# A nanobody against adenosylmethionine decarboxylase

The surface covered by this nanobody is mostly helical, with a loop and a short stretch of strand at its margins, and it mixes charged, polar and hydrophobic side chains. It belongs to adenosylmethionine decarboxylase from Gammaproteobacteria, an enzyme of polyamine biosynthesis. Every structure and every conclusion about binding here comes from computational prediction, not measurement.

Target sequence: MVNDIATLMAYTESMAEGDRKLVSSLGKQVTLWCFDCDKDRIDDANLLSTKMMDYIDNTNLSVREKCISKYEPQGITIALILEESHLMVNTWPEHRVLQIEVFACTDINQKELESIATKTFGAKRVYVYKYE

Starting nanobody: QVQLQESGGGLVQAGGSLRLSCAASGSTSSILSVGWYRQAPGKQRELVAVILRRGTIYADSVKGRFTISRDNAKNTVYLQMDSLRPEDTAVYYCNAVVKSDTGEQYWGQGTQVTVSS

In silico complex, binder last:
Amino acid sequence: MVNDIATLMAYTESMAEGDRKLVSSLGKQVTLWCFDCDKDRIDDANLLSTKMMDYIDNTNLSVREKCISKYEPQGITIALILEESHLMVNTWPEHRVLQIEVFACTDINQKELESIATKTFGAKRVYVYKYE
Amino acid sequence: QVQLQESGGGLVQAGGSLRLSCAASGSTSSILSVGWYRQAPGKQRELVAVILRRGTIYADSVKGRFTISRDNAKNTVYLQMDSLRPEDTAVYYCNAVVKSDTGEQYWGQGTQVTVSS
């Protein structure tokens, strides 16, 4: 099974031009994959939710719904529903991985998310995938 | 620097209520969130509730029974705990996350809550 990022990006780029323009007008998506994170910090639901809410507070978007799932023995999912937008966080403390996904109808400040991943959560490597 | 002082813990019978307080002092304008954690003997510390500048978050195990609230004039966060169960027995810790690049956190010393059957 071929299931790499380059193949996925090729499928996205093969959209009909009109469809691609419509998709870009509806929203933008950024995914961060963050590696070698601090194990305890990415298993801290309070720290995660606080930093994500602070990030959203800088955007003028309203949070409509919030959901947190804490898994046994470890790991967290956070879902924030925004105005025609969302922010999702998943963590795997056992792999020291943090994943952040944002879909928004407005511009996304991914540099701020990269800074949060490195400075608050200790990520040593951050990969940013942007689909517009 | 932020200092946190918990109060209001104690012994209560199942079905009863307690109200915990977390008074904050120092650089309180930098606080982004105040949360309550609890730790029972032999268990990992778990999040109970968080109050942020806008909104609240609850653990599933306490939703509907516990209410977190804030009095900004007193720089105090409250945890109203209703319909208490023996499994709510734990040391409860107040936590503040402050605005900083490194996610600086401050903790109180904890207050014991014991729920007898």

Residues are numbered sequentially along each chain, not by an antibody scheme. In the starting model, the binder's CDR1 and CDR2 lie along the target helix bearing N46, T50, M53, D54 and D57, and CDR2 extends to strand residues K66 and I68. CDR3 meets the same helix and also reaches target R41, D44, K119 and T120. Each candidate is made from, and compared with, the best design so far, called the parent. All mutations are in the binder.

Candidate 1. S33F with V50A appears detrimental to predicted binding. In the parent, S33 of CDR1 rests against target T50 and hydrogen-bonds to it, while V50 of CDR2 lies against target N46. Phenylalanine replaces a small hydroxyl-bearing side chain with a bulky ring, and alanine withdraws nonpolar surface. The candidate has no reliable bound model, and either mutation could be responsible.

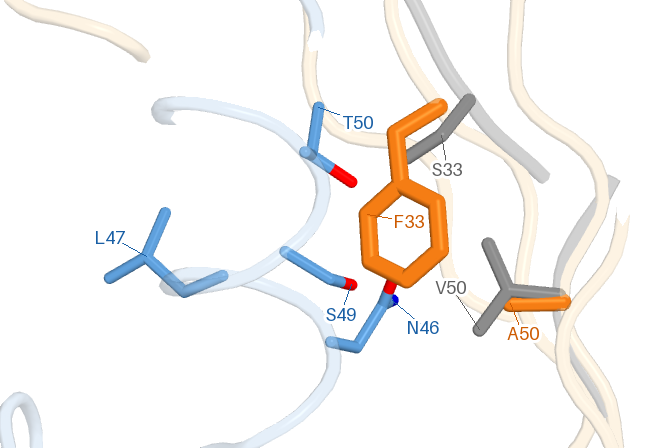
S33F and V50A laid onto the parent's pose near target N46, L47, S49 and T50, with old side chains gray, new ones orange and target residues blue. Here and below, any dashes link polar atoms that lie close in one sampled model; the text goes by what most predictions agree on, which may be fewer bonds.

Candidate 2. L32F with G35A is a predicted loss for binding. L32 in CDR1 normally sits against target T50 and D54, a turn apart on the helix, whereas G35 makes no consistent contact. A rigid ring may fit the helix less well than leucine, or the added methyl at 35 may disturb the nanobody itself. The complex cannot be modelled with confidence, and the two effects cannot be separated.

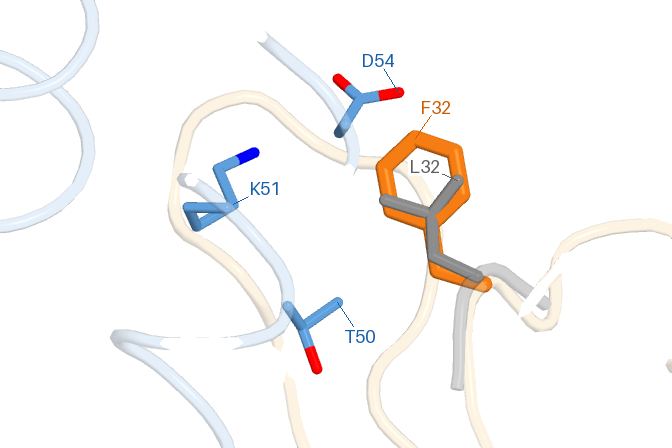
L32F beside target T50, K51 and D54.

Candidate 3. With L32I and G55Y in place, the binder is predicted to underperform the parent. Isoleucine alters the shape of the side chain facing target T50 and D54. Tyrosine puts a large ring in CDR2 where G55 only grazes target K66, and it also restricts a backbone that glycine leaves flexible. No dependable pose emerges to show which matters.

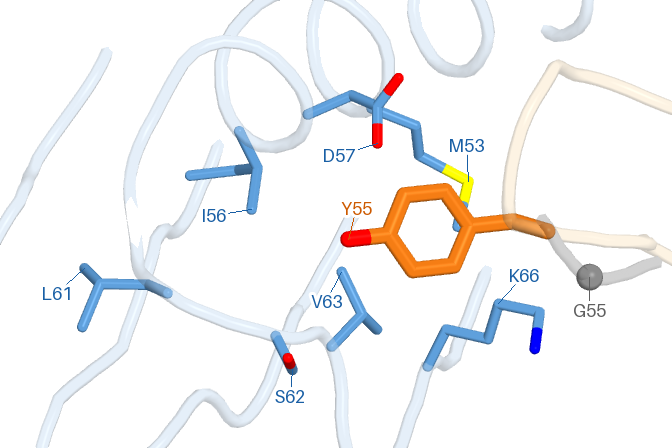
G55Y among target M53, I56, D57, V63 and K66.

Candidate 4. G103W makes predicted binding weaker. G103 in CDR3 lies just within reach of target R41, L47 and T120. Tryptophan might in principle cover the leucine or stack with the arginine, but the model no longer settles on a binding mode. The likely inference is that there is too little room, or that the loop needs glycine's conformational freedom.

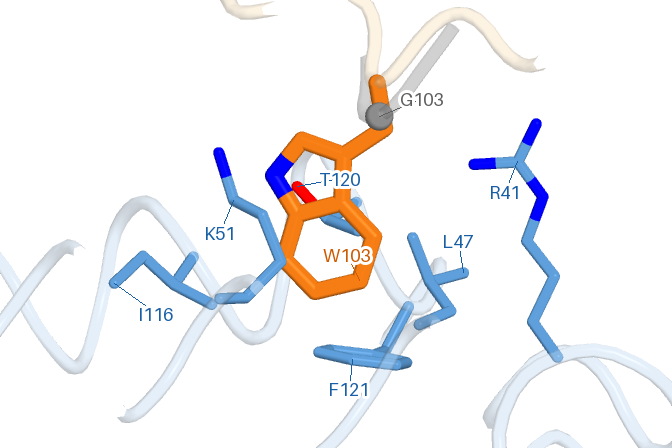
G103W laid onto the parent's pose, near target R41, L47, K51 and T120.

Candidate 5. D101I appears detrimental to binding in the prediction. D101 in CDR3 lies against target K119, forms a salt bridge with it, and is tied to target T120 by backbone hydrogen bonding. Isoleucine cannot pair with the lysine's charge, and its branching may also shift the backbone. The placement of the nanobody becomes uncertain, which suggests that this polar attachment helps hold the loop.

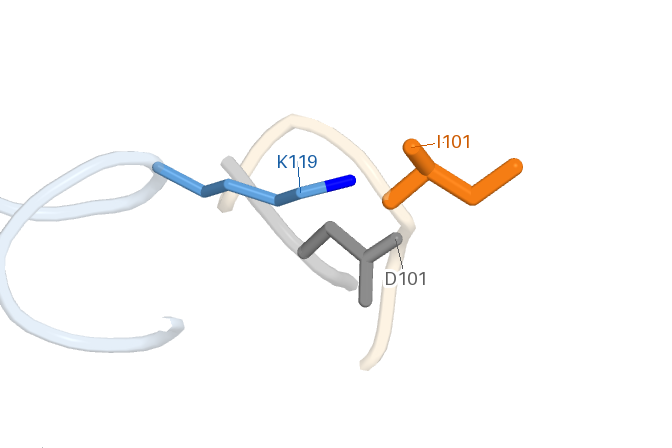
D101I laid onto the parent's pose beside target K119.

Candidate 6. Q105G is a computed loss for binding. In the parent, Q105 of CDR3 hydrogen-bonds to target D44. Glycine removes the side chain that offers this acid a donor, and it makes the backbone more flexible. Either effect could explain why no convincing complex is found.

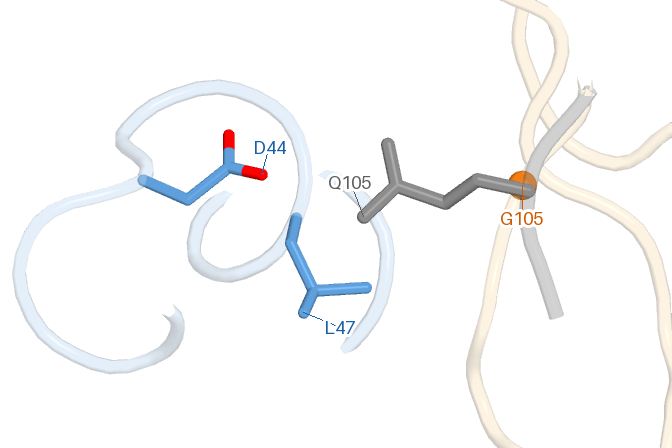
Q105G laid onto the parent's pose near target D44 and L47.

Candidate 7. Carrying G55E and T102R, the binder is expected to underperform the parent. Glutamate at 55 could in principle pair with target K66, but the pose is too uncertain to support such a bridge. T102 in CDR3 makes a backbone hydrogen bond with target R41, and arginine brings a positive charge into a region that already holds target R41 and K119. Repulsion is plausible, although the loss of glycine at 55 could equally be the cause.

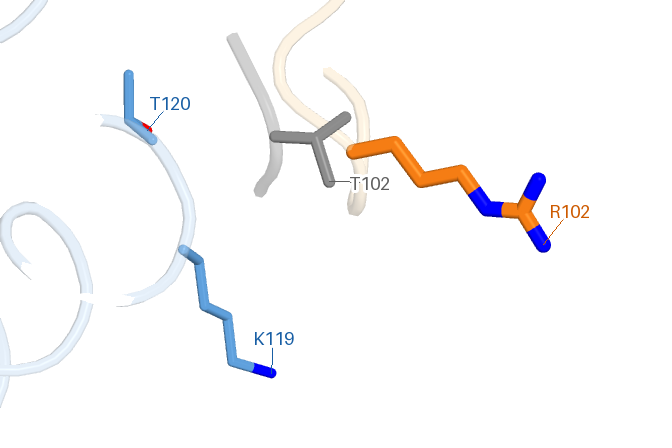
T102R laid onto the parent's pose near target K119 and T120.

Candidate 8. L32I on its own makes modelled binding weaker. Leucine and isoleucine are the same size, but isoleucine branches next to the backbone and may not reproduce the fit against target T50 and D54. Again the nanobody cannot be placed reliably. Shape therefore seems to matter at 32, and this mutation could suffice to explain candidate 3 without any contribution from G55Y.

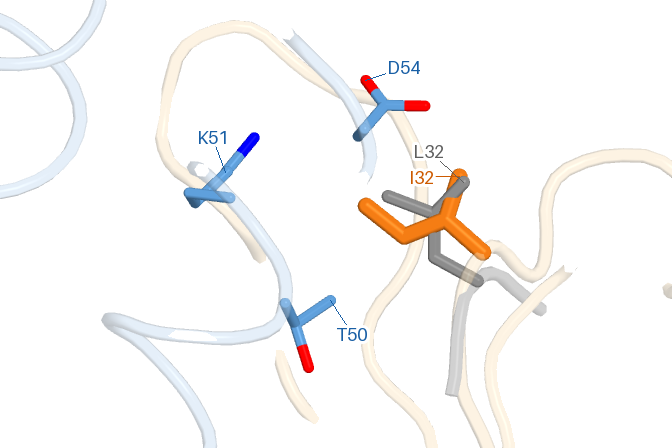
L32I beside target T50, K51 and D54.

Candidate 9. S33D with I57V appears, by prediction, detrimental to binding. Aspartate replaces the serine hydroxyl at target T50 with a charge that is costly to bury. Valine shortens I57 of CDR2, which in the parent leans on the target strand at K66 and I68. The bound arrangement is poorly defined, and neither mutation can be singled out.

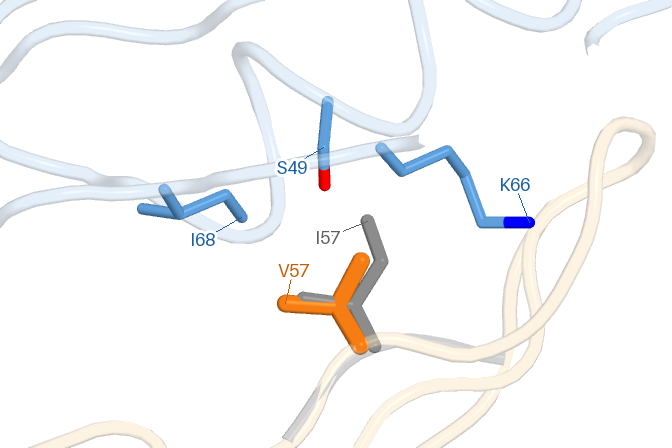
I57V laid onto the parent's pose near target S49, K66 and I68.

Candidate 10. D101N with G103I is a predicted loss for binding. Asparagine keeps roughly the shape of D101 but lacks the charge for a salt bridge to target K119. Isoleucine adds bulk where glycine skims target R41, L47 and T120. The lack of a trustworthy pose agrees with candidates 4 and 5, though it does not establish that removing the charge is enough by itself.

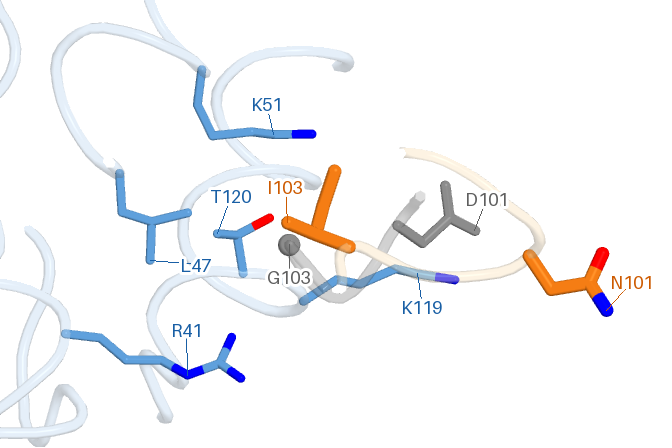
D101N and G103I laid onto the parent's pose near target R41, L47, K119 and T120.

Candidate 11. With S33R in place, the binder underperforms the parent in the computation. Arginine can donate hydrogen bonds, but it is far longer than the serine that nestles against target T50, and the prediction yields no firm pose. Aromatic, acidic and basic replacements have now all accompanied a loss, with only arginine tested alone. A need for a small, neutral side chain would account for all three.

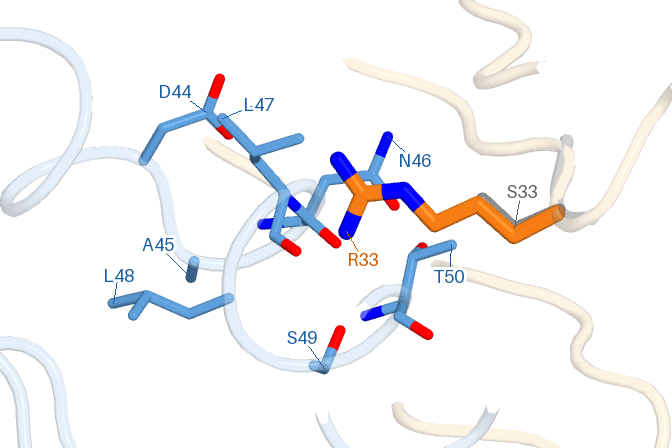
S33R laid onto the parent's pose along the target stretch from D44 to T50.

Candidate 12. L52V is predicted to make binding weaker. L52 in CDR2 covers target T50 and M53, forming a hydrophobic contact on the helix face. Valine is also nonpolar but is a carbon shorter, and it probably cannot span the same surface. No well-supported complex remains to confirm this.

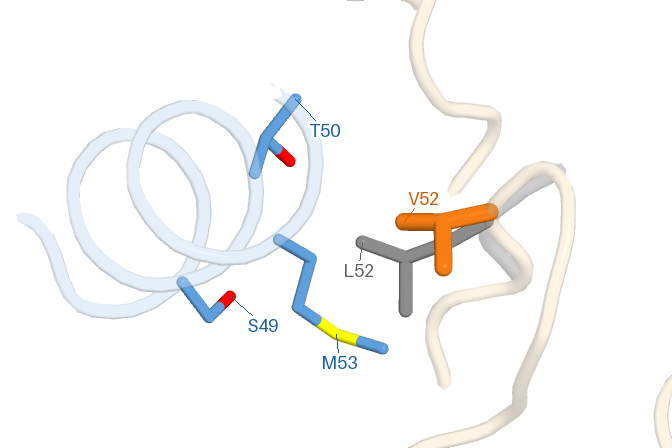
L52V beside target S49, T50 and M53.

Candidate 13. G55T with G103R appears detrimental to modelled binding. Both mutations replace glycines at the fringe of the interface, one near target K66 and the other near target R41, L47 and T120, and the pose is left unresolved. Aromatic, aliphatic and basic residues at 103 have each featured in a loss, so crowding or backbone strain is a more general explanation than charge. Position 55 is harder to judge because it has never been changed alone.

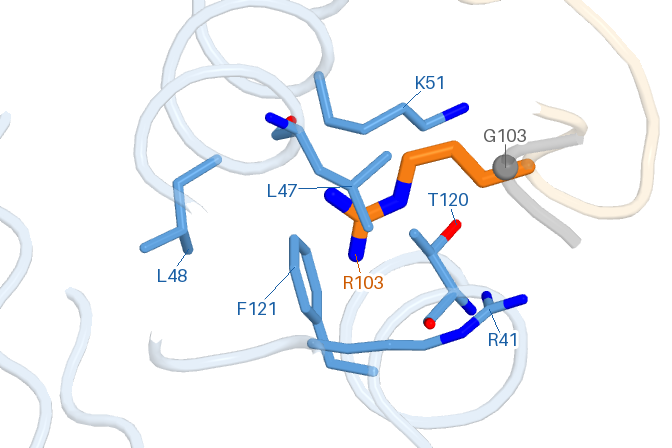
G103R laid onto the parent's pose near target R41, L47, K51 and T120.

Candidate 14. V97I is a large predicted gain for binding. V97 in CDR3 touches only target T50, whereas I97 keeps that contact and extends to target N46 and L47. Isoleucine retains valine's branching and adds one carbon, which seems to fill spare space against the helix and engage the hydrophobic L47. Binder Y37 loses its packing against target N46, evidently at a tolerable cost. This candidate becomes the parent.

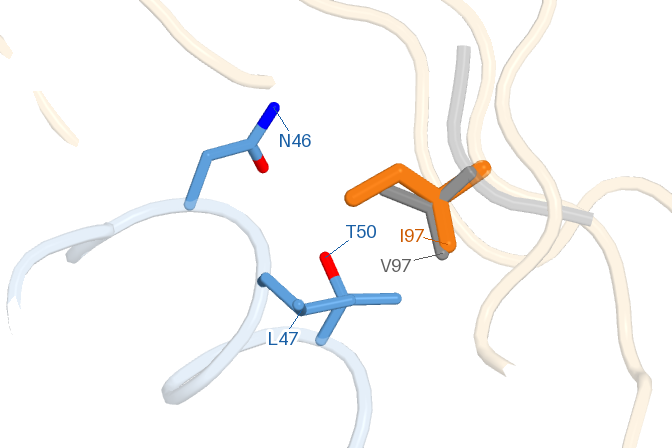
V97I beside target N46, L47 and T50.

Candidate 15. With R53K added, the binder roughly matches the parent in predicted binding. R53 in CDR2 only brushes target D54 and D57, and K53 retains a faint contact with D57. Both side chains are positive and neither forms a salt bridge here, which probably explains why the exchange matters so little. The parent keeps R53.

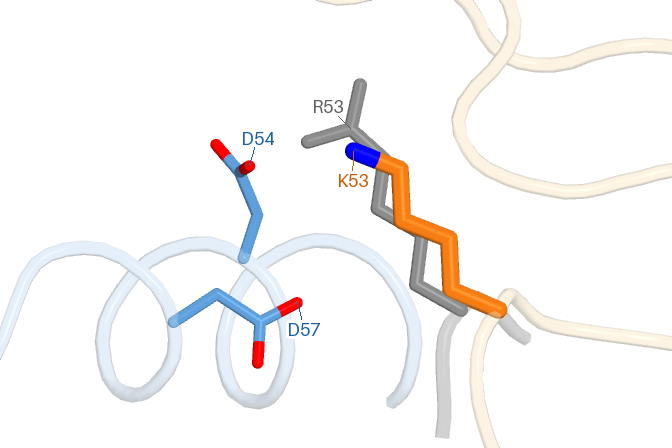
R53K near target D54 and D57.

Candidate 16. I57V, this time alone, makes predicted binding weaker. In the current parent I57 rests on target I68, and V57 does too, so the contacts do not explain the difference. The shorter side chain may simply bury less nonpolar surface against the strand. I57 is retained.

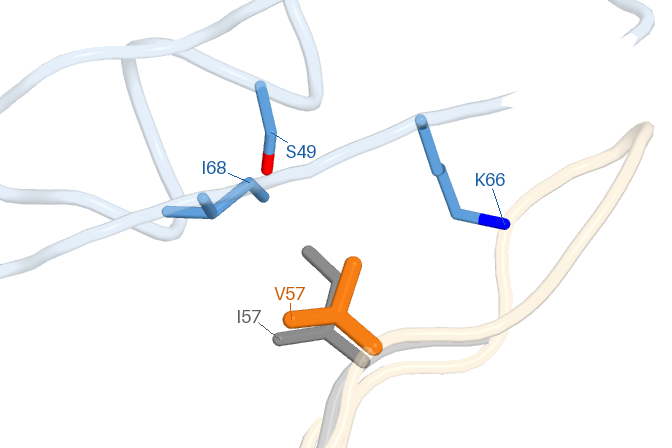
I57V near target S49, K66 and I68.

Candidate 17. I57L with Q105R appears beneficial to predicted binding. Leucine preserves the contact with target I68 and, unlike valine, keeps isoleucine's size. Q105 in the current parent only skirts target D44 and L47, whereas R105 forms a salt bridge with D44. Elsewhere, binder S33 gains a hydrogen bond to target N46, and binder R54 settles against target M53. The new charge pair is an attractive explanation, but neither mutation is tested alone, so the credit belongs to the pair. Both are carried forward.

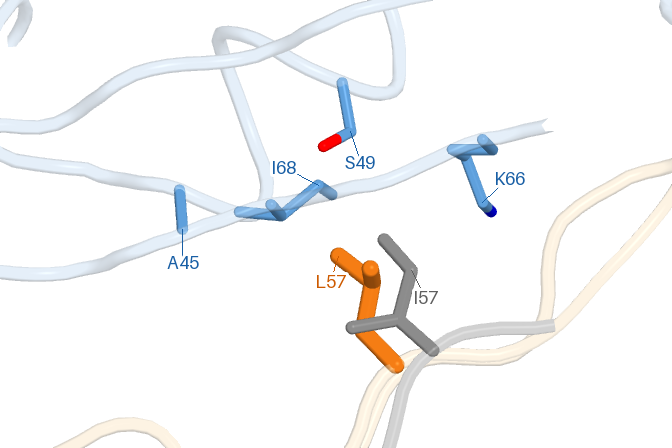
I57L near target A45, S49, K66 and I68.

Candidate 17 is the best design overall. It carries I57L, V97I and Q105R, its interface is modelled with confidence, and its predicted binding is far better than that of the starting nanobody.

Final nanobody: QVQLQESGGGLVQAGGSLRLSCAASGSTSSILSVGWYRQAPGKQRELVAVILRRGTLYADSVKGRFTISRDNAKNTVYLQMDSLRPEDTAVYYCNAIVKSDTGERYWGQGTQVTVSS

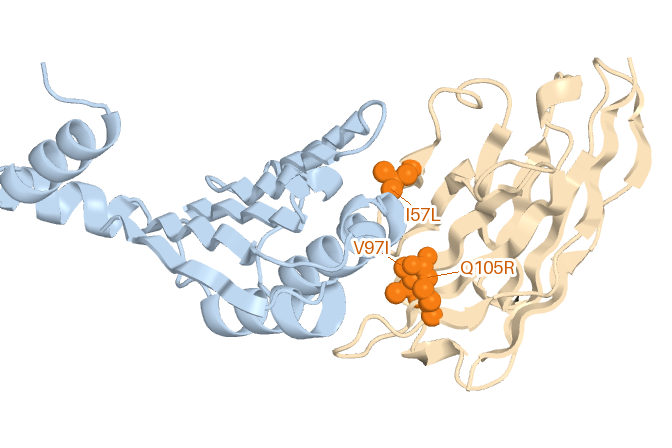
The final complex, with the target pale blue, the binder pale orange and the side chains that differ from the start shown as orange spheres.

On this target, the predictions favor closely fitted aliphatic side chains along the helix that carries N46, L47, T50 and M53. The clearest preference is for isoleucine over valine at binder position 97. Leucine is favored at 32 and 52, and a small hydroxyl-bearing residue at 33, where serine hydrogen-bonds to target N46 and T50. Against target I68, position 57 is best served by a hydrophobic residue larger than valine. Binder Y37, L47 and V50 complete the cover around target N46, although none is tested alone.

Around this center, the predictions favor complementary charges: binder D101 against target K119 and, with the caveat of its paired test, binder R105 against target D44. The modelled salt bridges from binder R54 to target D57 and from binder K99 to target D54 persist from start to finish but are untested, while position 53 accepts either arginine or lysine. The changes to avoid are bulk or charge at 33, reshaping the leucine at 32, shortening 52 or 57, and removing the polar side chains at 101 or 105. Glycine is the favored choice at 103 and, on weaker evidence, at 55.